Editing a minibinder against an ascorbate-specific EIIB protein

The target was the EIIB component of an ascorbate-specific phosphotransferase system (PTS) from the Terrabacteria group, possibly a single domain of the protein.

Target sequence: MKQIKPKLKVLTVCGVGMGSSLILKMTVEDALREAKIDAIVEHSDLSSVKSMSPDIIVAQSMHATEVVGYAPVVISITNFLDKEFVKQEALRLLKEQGWISD

The binder was a 71-residue helical miniprotein that began as: SSSEEERKFIRQLKKFRKIFKREYEENGGKASPEFRRDIDQAIEFVKEKGKDIDDKVVDDFIDFLEDLKNQ

In silico complex, binder last:
């Protein structure tokens, strides 16, 4: 894999609680590290995410439609423990965006 | 290395402890059933992810969440 756009800015969005925010952030960090994607992952609340100009938003499924268009890549997630889902969606969407290549 | 990943995990726990405390206080310090369930999930996650890490910060963070849950 070759990364065309380096040091991707990733925001995780969860509107429920800080426990879920911790889990989601760490799951996304682990997934991207395992995929060998150079990225910085930070937690964000829904109201702040647009102004932060992220490359990728990983959002709880309830909020995914609310953030459409706030980043070029949006990943909707329901199971915050599903690292493999995040990995596979990131690889698929980043390739589609032209930011990684095989 | 696993040692570097352990150090990163510890740093994140320290950051989240401050964020948890701030957010909890700003939202009125309520121990609703949803809040307790959210904290229980976090405790279980941190226990599993940190089970092989011999560092007091992991234990202190879990104790902090237990105390916060029982407010």
């Amino acid at each position: 894999m070759k990364q065309i756009k380096p040091k991707l800015k990733v925001l995780t969005v969860c509107g429920v609680g800080m426990g879920s925010s911790l889990i989601l952030k760490m799951t996304v960090e682990d997934a991207l590290r395992e995929a060998k994607i150079d990225a910085i992952v930070e937690h964000s609340d829904l109201s702040s995410v647009k102004s932060m100009s992220p490359d990728i938003i990983v959002a709880q499924s309830m909020h995914a439609t609310e953030v459409v268009g706030y980043a070029p890549v949006v990943i909707s997630i329901t199971n915050f423990l599903d690292k493999e889902f995040v990995k596979q969606e990131a690889l698929r969407l980043l390739k589609e965006q032209g930011w990684i290549s095989d | 290395s696993s040692s570097e990943e352990e150090r990163k995990f510890i740093r994140q726990l320290k950051k989240f402890r401050k964020i948890f405390k701030r957010e909890y206080e700003e939202n009125g310090g309520k121990a609703s059933p949803e809040f307790r369930r959210d904290i229980d999930q976090a405790i279980e996650f941190v226990k599993e992810k940190g089970k092989d890490i011999d560092d007091k910060v992991v234990d202190d963070f879990i104790d902090f969440l237990e105390d916060l849950k029982n407010q």

The site on the target comprised a loop (G15, V16, G17), the helical stretch after it (M18, G19, S20, L22, I23, M26, D30, R33) and a second loop (F80, L81). All structures and outcomes here were computed, and none was confirmed by experiment. Each mutant was compared with the parent sequence, meaning the best design up to that point.

The first mutant, A42G, raised predicted affinity. In the binder's second helix, A42 had rested against target G19, whereas glycine only grazed G19 and I23. Binder F16, Y24 and V46 gained contacts with target M26, M18 and L22, respectively, although others were lost, including a salt bridge from binder E5 to target R33. Removing the methyl group may have let the helices settle together more comfortably. A42G was carried forward.

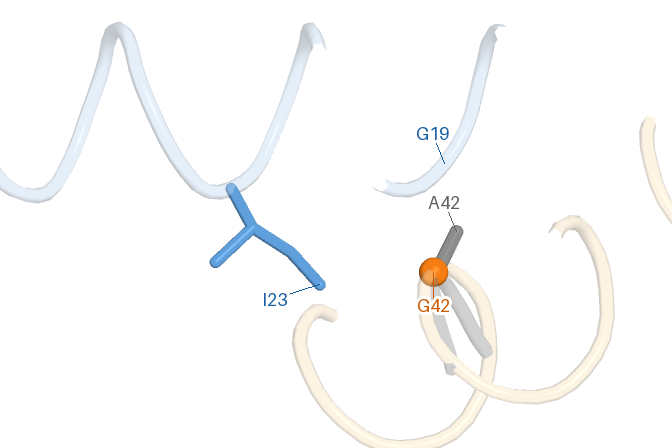
A42G beside target G19 and I23, with the old side chain in gray, the new one in orange and target residues in blue. These views use one predicted model apiece and draw its polar contacts as dashes; the discussion ignores those that don't recur across predictions.

With I39F, predicted affinity fell sharply. Binder I39, in the second helix, had only brushed target M18, and the mutant could not be placed reliably on the target. The ring may have crowded the interface or the binder's own core. The edit was dropped.

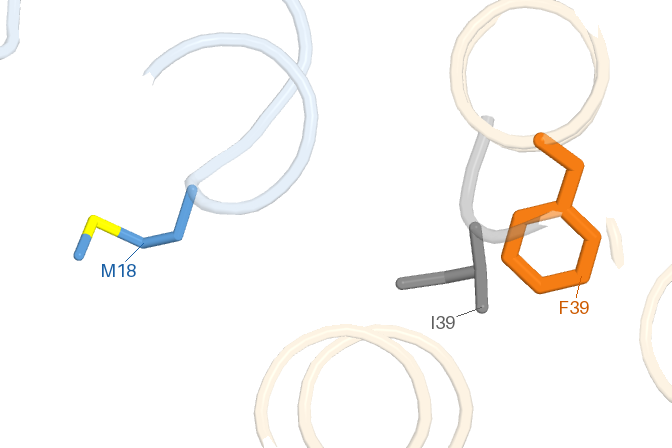
I39F with target M18.

F20Y outperformed the parent sequence in silico. In the first helix, F20 had lain against target M18 and L22; the tyrosine met G19 instead, and the binder shifted. Binder K15, F16 and I19 picked up target L22, I23 and M18, respectively, and binder K8 lost an unfavorable approach to target R33. No hydrogen bond appeared for the new hydroxyl, so the benefit may have come from the repositioning. F20Y was kept.

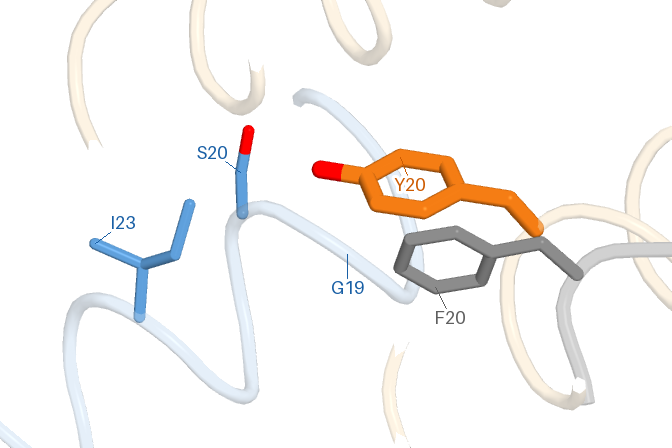
F20Y with target G19, S20 and I23, the old binder overlaid on the new pose.

E34L+D38E, both in the second helix, was expected to reduce affinity greatly. Leucine made fuller contact with target V16 than E34 had. Binder D38 had hydrogen-bonded to the backbone of target M18, G19 and S20 and to the S20 side chain, but glutamate kept only the G19 and S20 backbone bonds. Exposed backbone NH groups at the start of a helix suit a carboxylate, and the longer one probably fitted less well, though E34L may also have contributed. Neither edit was kept.

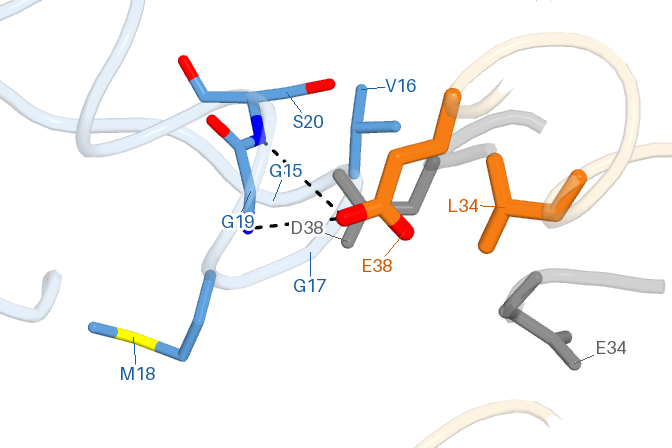
E34L+D38E with target residues G15 through S20.

Y24F left predicted affinity about level. By now this first-helix position had no consistent contact with the target, with or without its hydroxyl, and the parent sequence retained tyrosine.

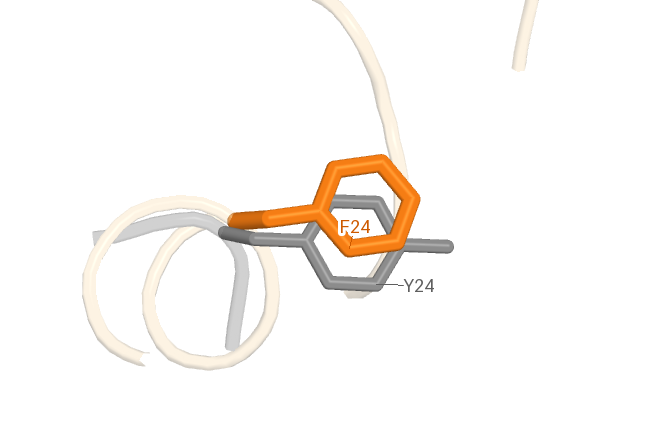
Y24F, with no target residue near enough to be drawn.

F16W+R37K underperformed badly in silico and was discarded. In the first helix, F16 had covered target L22, I23 and M26, while R37 in the second only skimmed target V16. The mutant had no dependable pose. Tryptophan may have been too bulky for that hydrophobic patch, but the pair could not establish this.

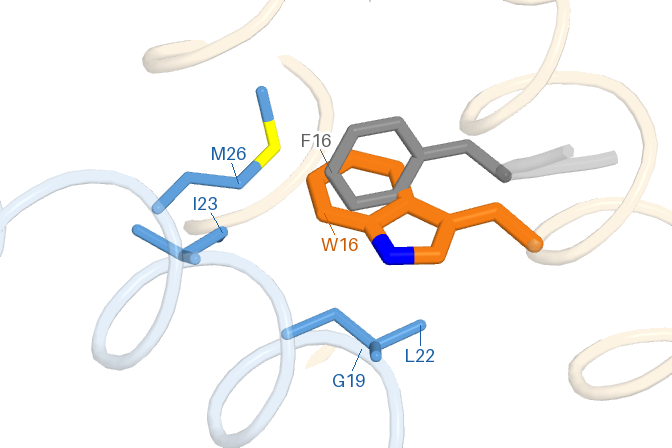
F16W with target G19, L22, I23 and M26.

Predicted affinity fell steeply for E23Y+F45Y. Binder E23, in the first helix, had lightly touched target G17, M18 and G19, and F45, in the second, had nestled against target I23, M26 and L81. With no trustworthy complex to inspect, either tyrosine could have been responsible. Both were dropped.

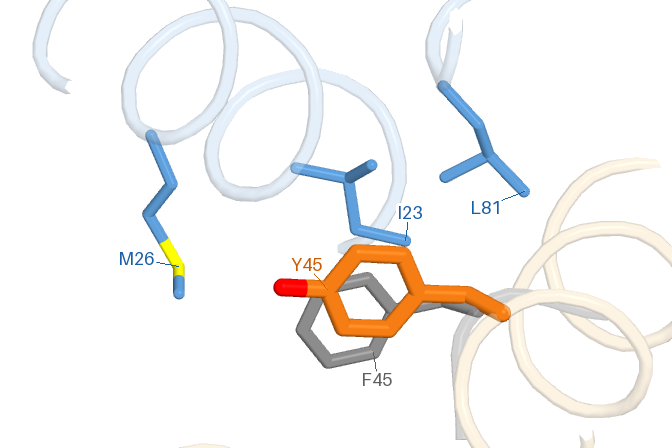
F45Y with target I23, M26 and L81, the mutant overlaid on the earlier design's pose.

D38M was expected to reduce affinity severely. Methionine could not supply the aspartate's hydrogen bonds to target M18, G19 and S20, and no convincing pose emerged. This lone edit supported the idea that the carboxylate anchored the binder, and D38 stayed.

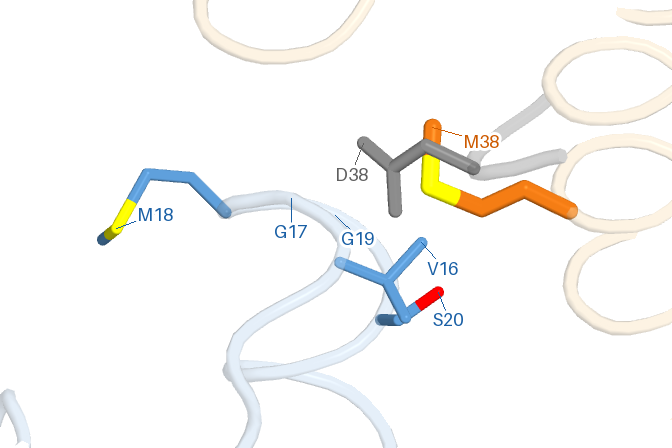
D38M with target residues V16 through S20.

For F16L+E34Q, predicted affinity rose. Binder L16 kept the ring's contacts with target L22 and I23 and exchanged M26 for G19. Where E34 had hardly reached target V16, Q34 lay against it and hydrogen-bonded to the backbone of G15 and V16, plausibly because an amide can donate hydrogen bonds as well as accept them. Binder K8 also gained a salt bridge to target D30, while nearing the like-charged R33. The credit could not be divided, and both edits entered the parent sequence.

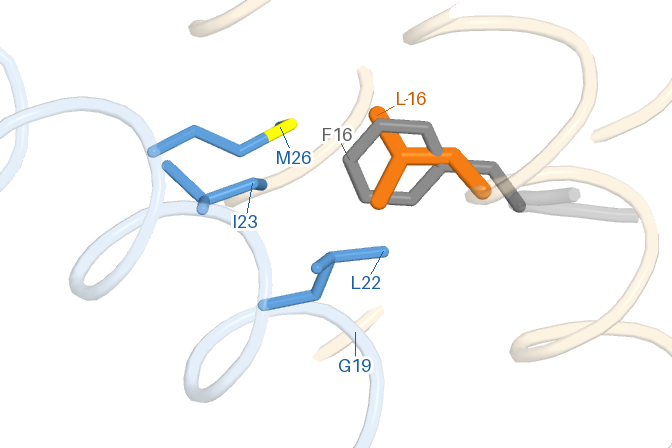
F16L with target G19, L22, I23 and M26.

L16F+I19L performed much like the parent sequence in silico. The restored phenylalanine regained target M26, and binder position 19, also in the first helix, moved from target M18 to L22. The salt bridge from binder K8 was lost, as was a hydrogen bond from binder K49 to the target L81 backbone. Gains and losses may have balanced, and L16 and I19 remained.

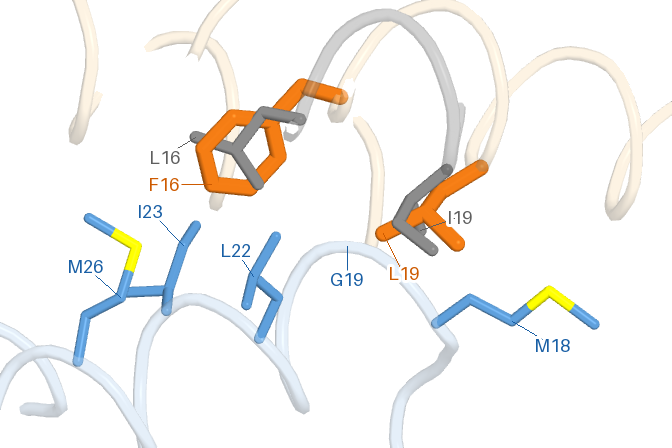
L16F+I19L with target M18, G19, L22, I23 and M26.

F45E produced a large fall in predicted affinity and was rejected. It put a charge where the binder's ring had met target I23, M26 and L81, and the modelled placement became unreliable. Those nonpolar side chains probably offered nothing to repay stripping water from a carboxylate.

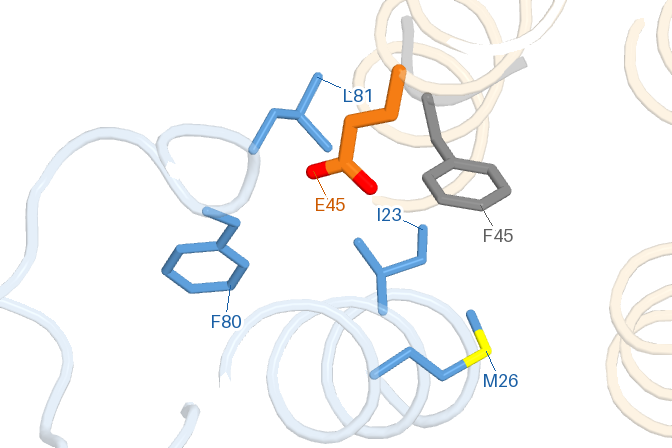
F45E with target I23, M26, F80 and L81, the mutant overlaid on the earlier design's pose.

E44D+F45R underperformed by a wide margin in silico. In the second helix, E44 had leaned on target L81 next to F45, and the mutant yielded no credible pose. A positive charge seemed no better suited to the patch than a negative one, although the shorter residue at 44 may have shared the blame. Neither was retained.

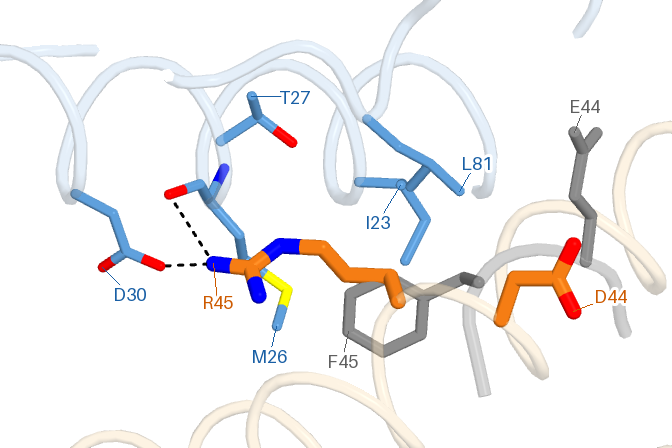
E44D+F45R with target I23, M26, T27, D30 and L81.

G42S was expected to reduce affinity substantially. Like glycine, the serine just grazed target I23. Elsewhere, binder R22 lost target M18, binder Q41 lost target S20, and binder K49 traded its hydrogen bond to target L81 for a salt bridge to D30. Since alanine had also trailed glycine, even a small side chain here seemed to disturb how the helices met. G42 stayed.

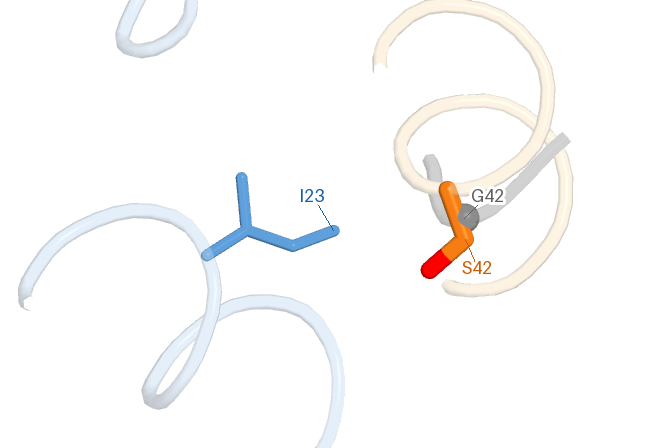
G42S with target I23.

Q12R+E44A was expected to enhance affinity. In the first helix, R12 preserved the glutamine's contact with target M26 and added a salt bridge to D30, despite lying near target R33. A44 gave up most of the glutamate's contact with target L81. The new charge pair was a plausible explanation, but neither edit was tested alone. Both were carried forward.

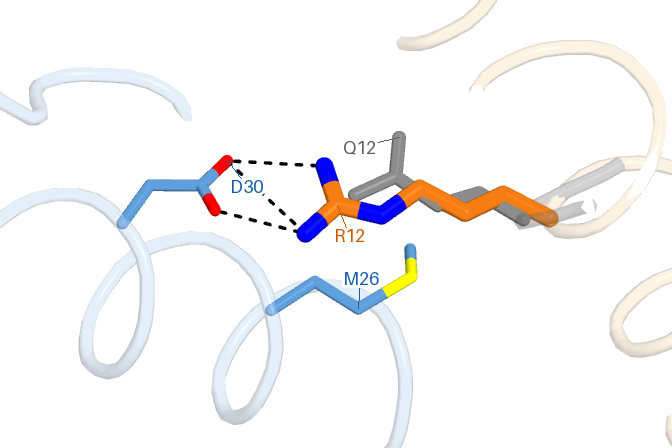
Q12R with target M26 and D30.

With D38V+F45L, predicted affinity fell drastically, and the pose was too uncertain to interpret. Valine could not make the binder's hydrogen bonds to target M18, G19 and S20, and leucine offered less surface to target I23, M26 and L81. Given D38M, losing the aspartate might have sufficed, so leucine's own effect remained unknown. The pair was discarded.

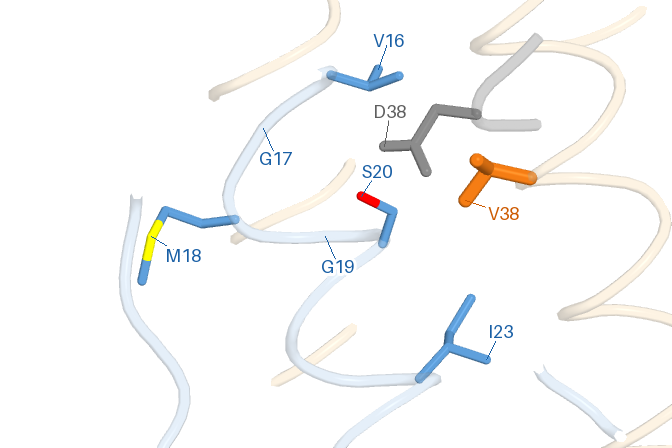
D38V with target V16 through S20 and I23.

R37K alone made no appreciable difference to predicted affinity and was not adopted. Both binder side chains were positive and only brushed target V16. This pointed to tryptophan as the likelier problem in F16W+R37K, though the parent sequence had since changed.

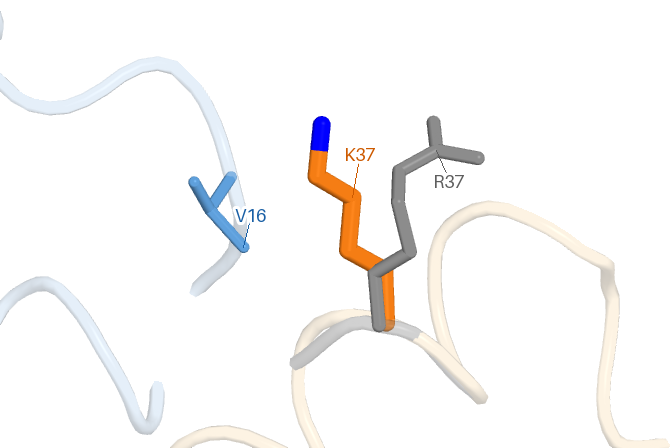
R37K with target V16.

F45Y alone roughly matched the parent sequence in silico. Tyrosine preserved the ring's contacts with target I23, M26 and L81, so the hydroxyl appeared tolerated, and F45 was left in place. In hindsight, E23Y was the more probable cause of the fall with E23Y+F45Y, although it was never isolated.

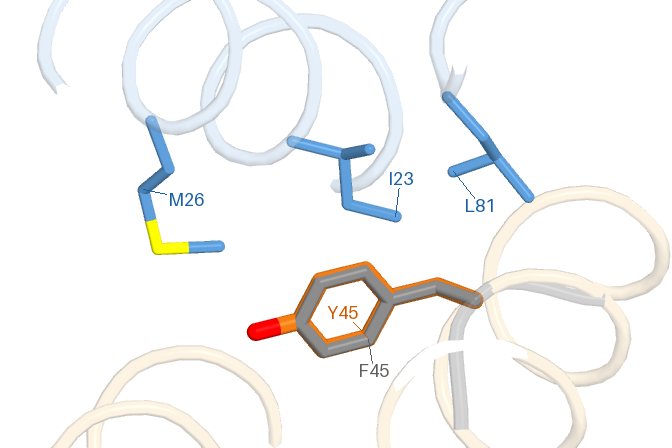
F45Y with target I23, M26 and L81.

The best design carried Q12R+F16L+F20Y+E34Q+A42G+E44A. It far outperformed the starting design in silico, and its interface was predicted with confidence.

Final sequence: SSSEEERKFIRRLKKLRKIYKREYEENGGKASPQFRRDIDQGIAFVKEKGKDIDDKVVDDFIDFLEDLKNQ

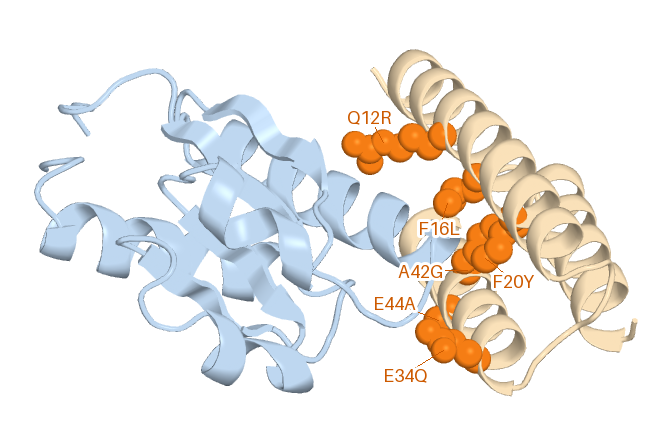
The final complex, with the target in pale blue, the binder in pale orange and side chains that differ from the start as orange spheres.

Overall, the predictions favored two anchors on the binder's second helix: aspartate at 38, hydrogen-bonded to target M18, G19 and S20, and phenylalanine or tyrosine at 45, against target I23, M26 and L81. Between them they favored glycine at 42. On the first helix, they preferred tyrosine at 20 over target G19 and accepted leucine or phenylalanine at 16 against target L22 and I23. At the edges, the favored design had glutamine at 34 for the target's G15 and V16 backbone and arginine at 12 for target D30, each introduced with another edit. Binder positions 24 and 37 tolerated conservative changes.

The predictions argued against replacing binder D38, placing a charge at 45, adding a side chain at 42 or putting phenylalanine at 39. Less directly, they also disfavored tryptophan at 16 and tyrosine at 23.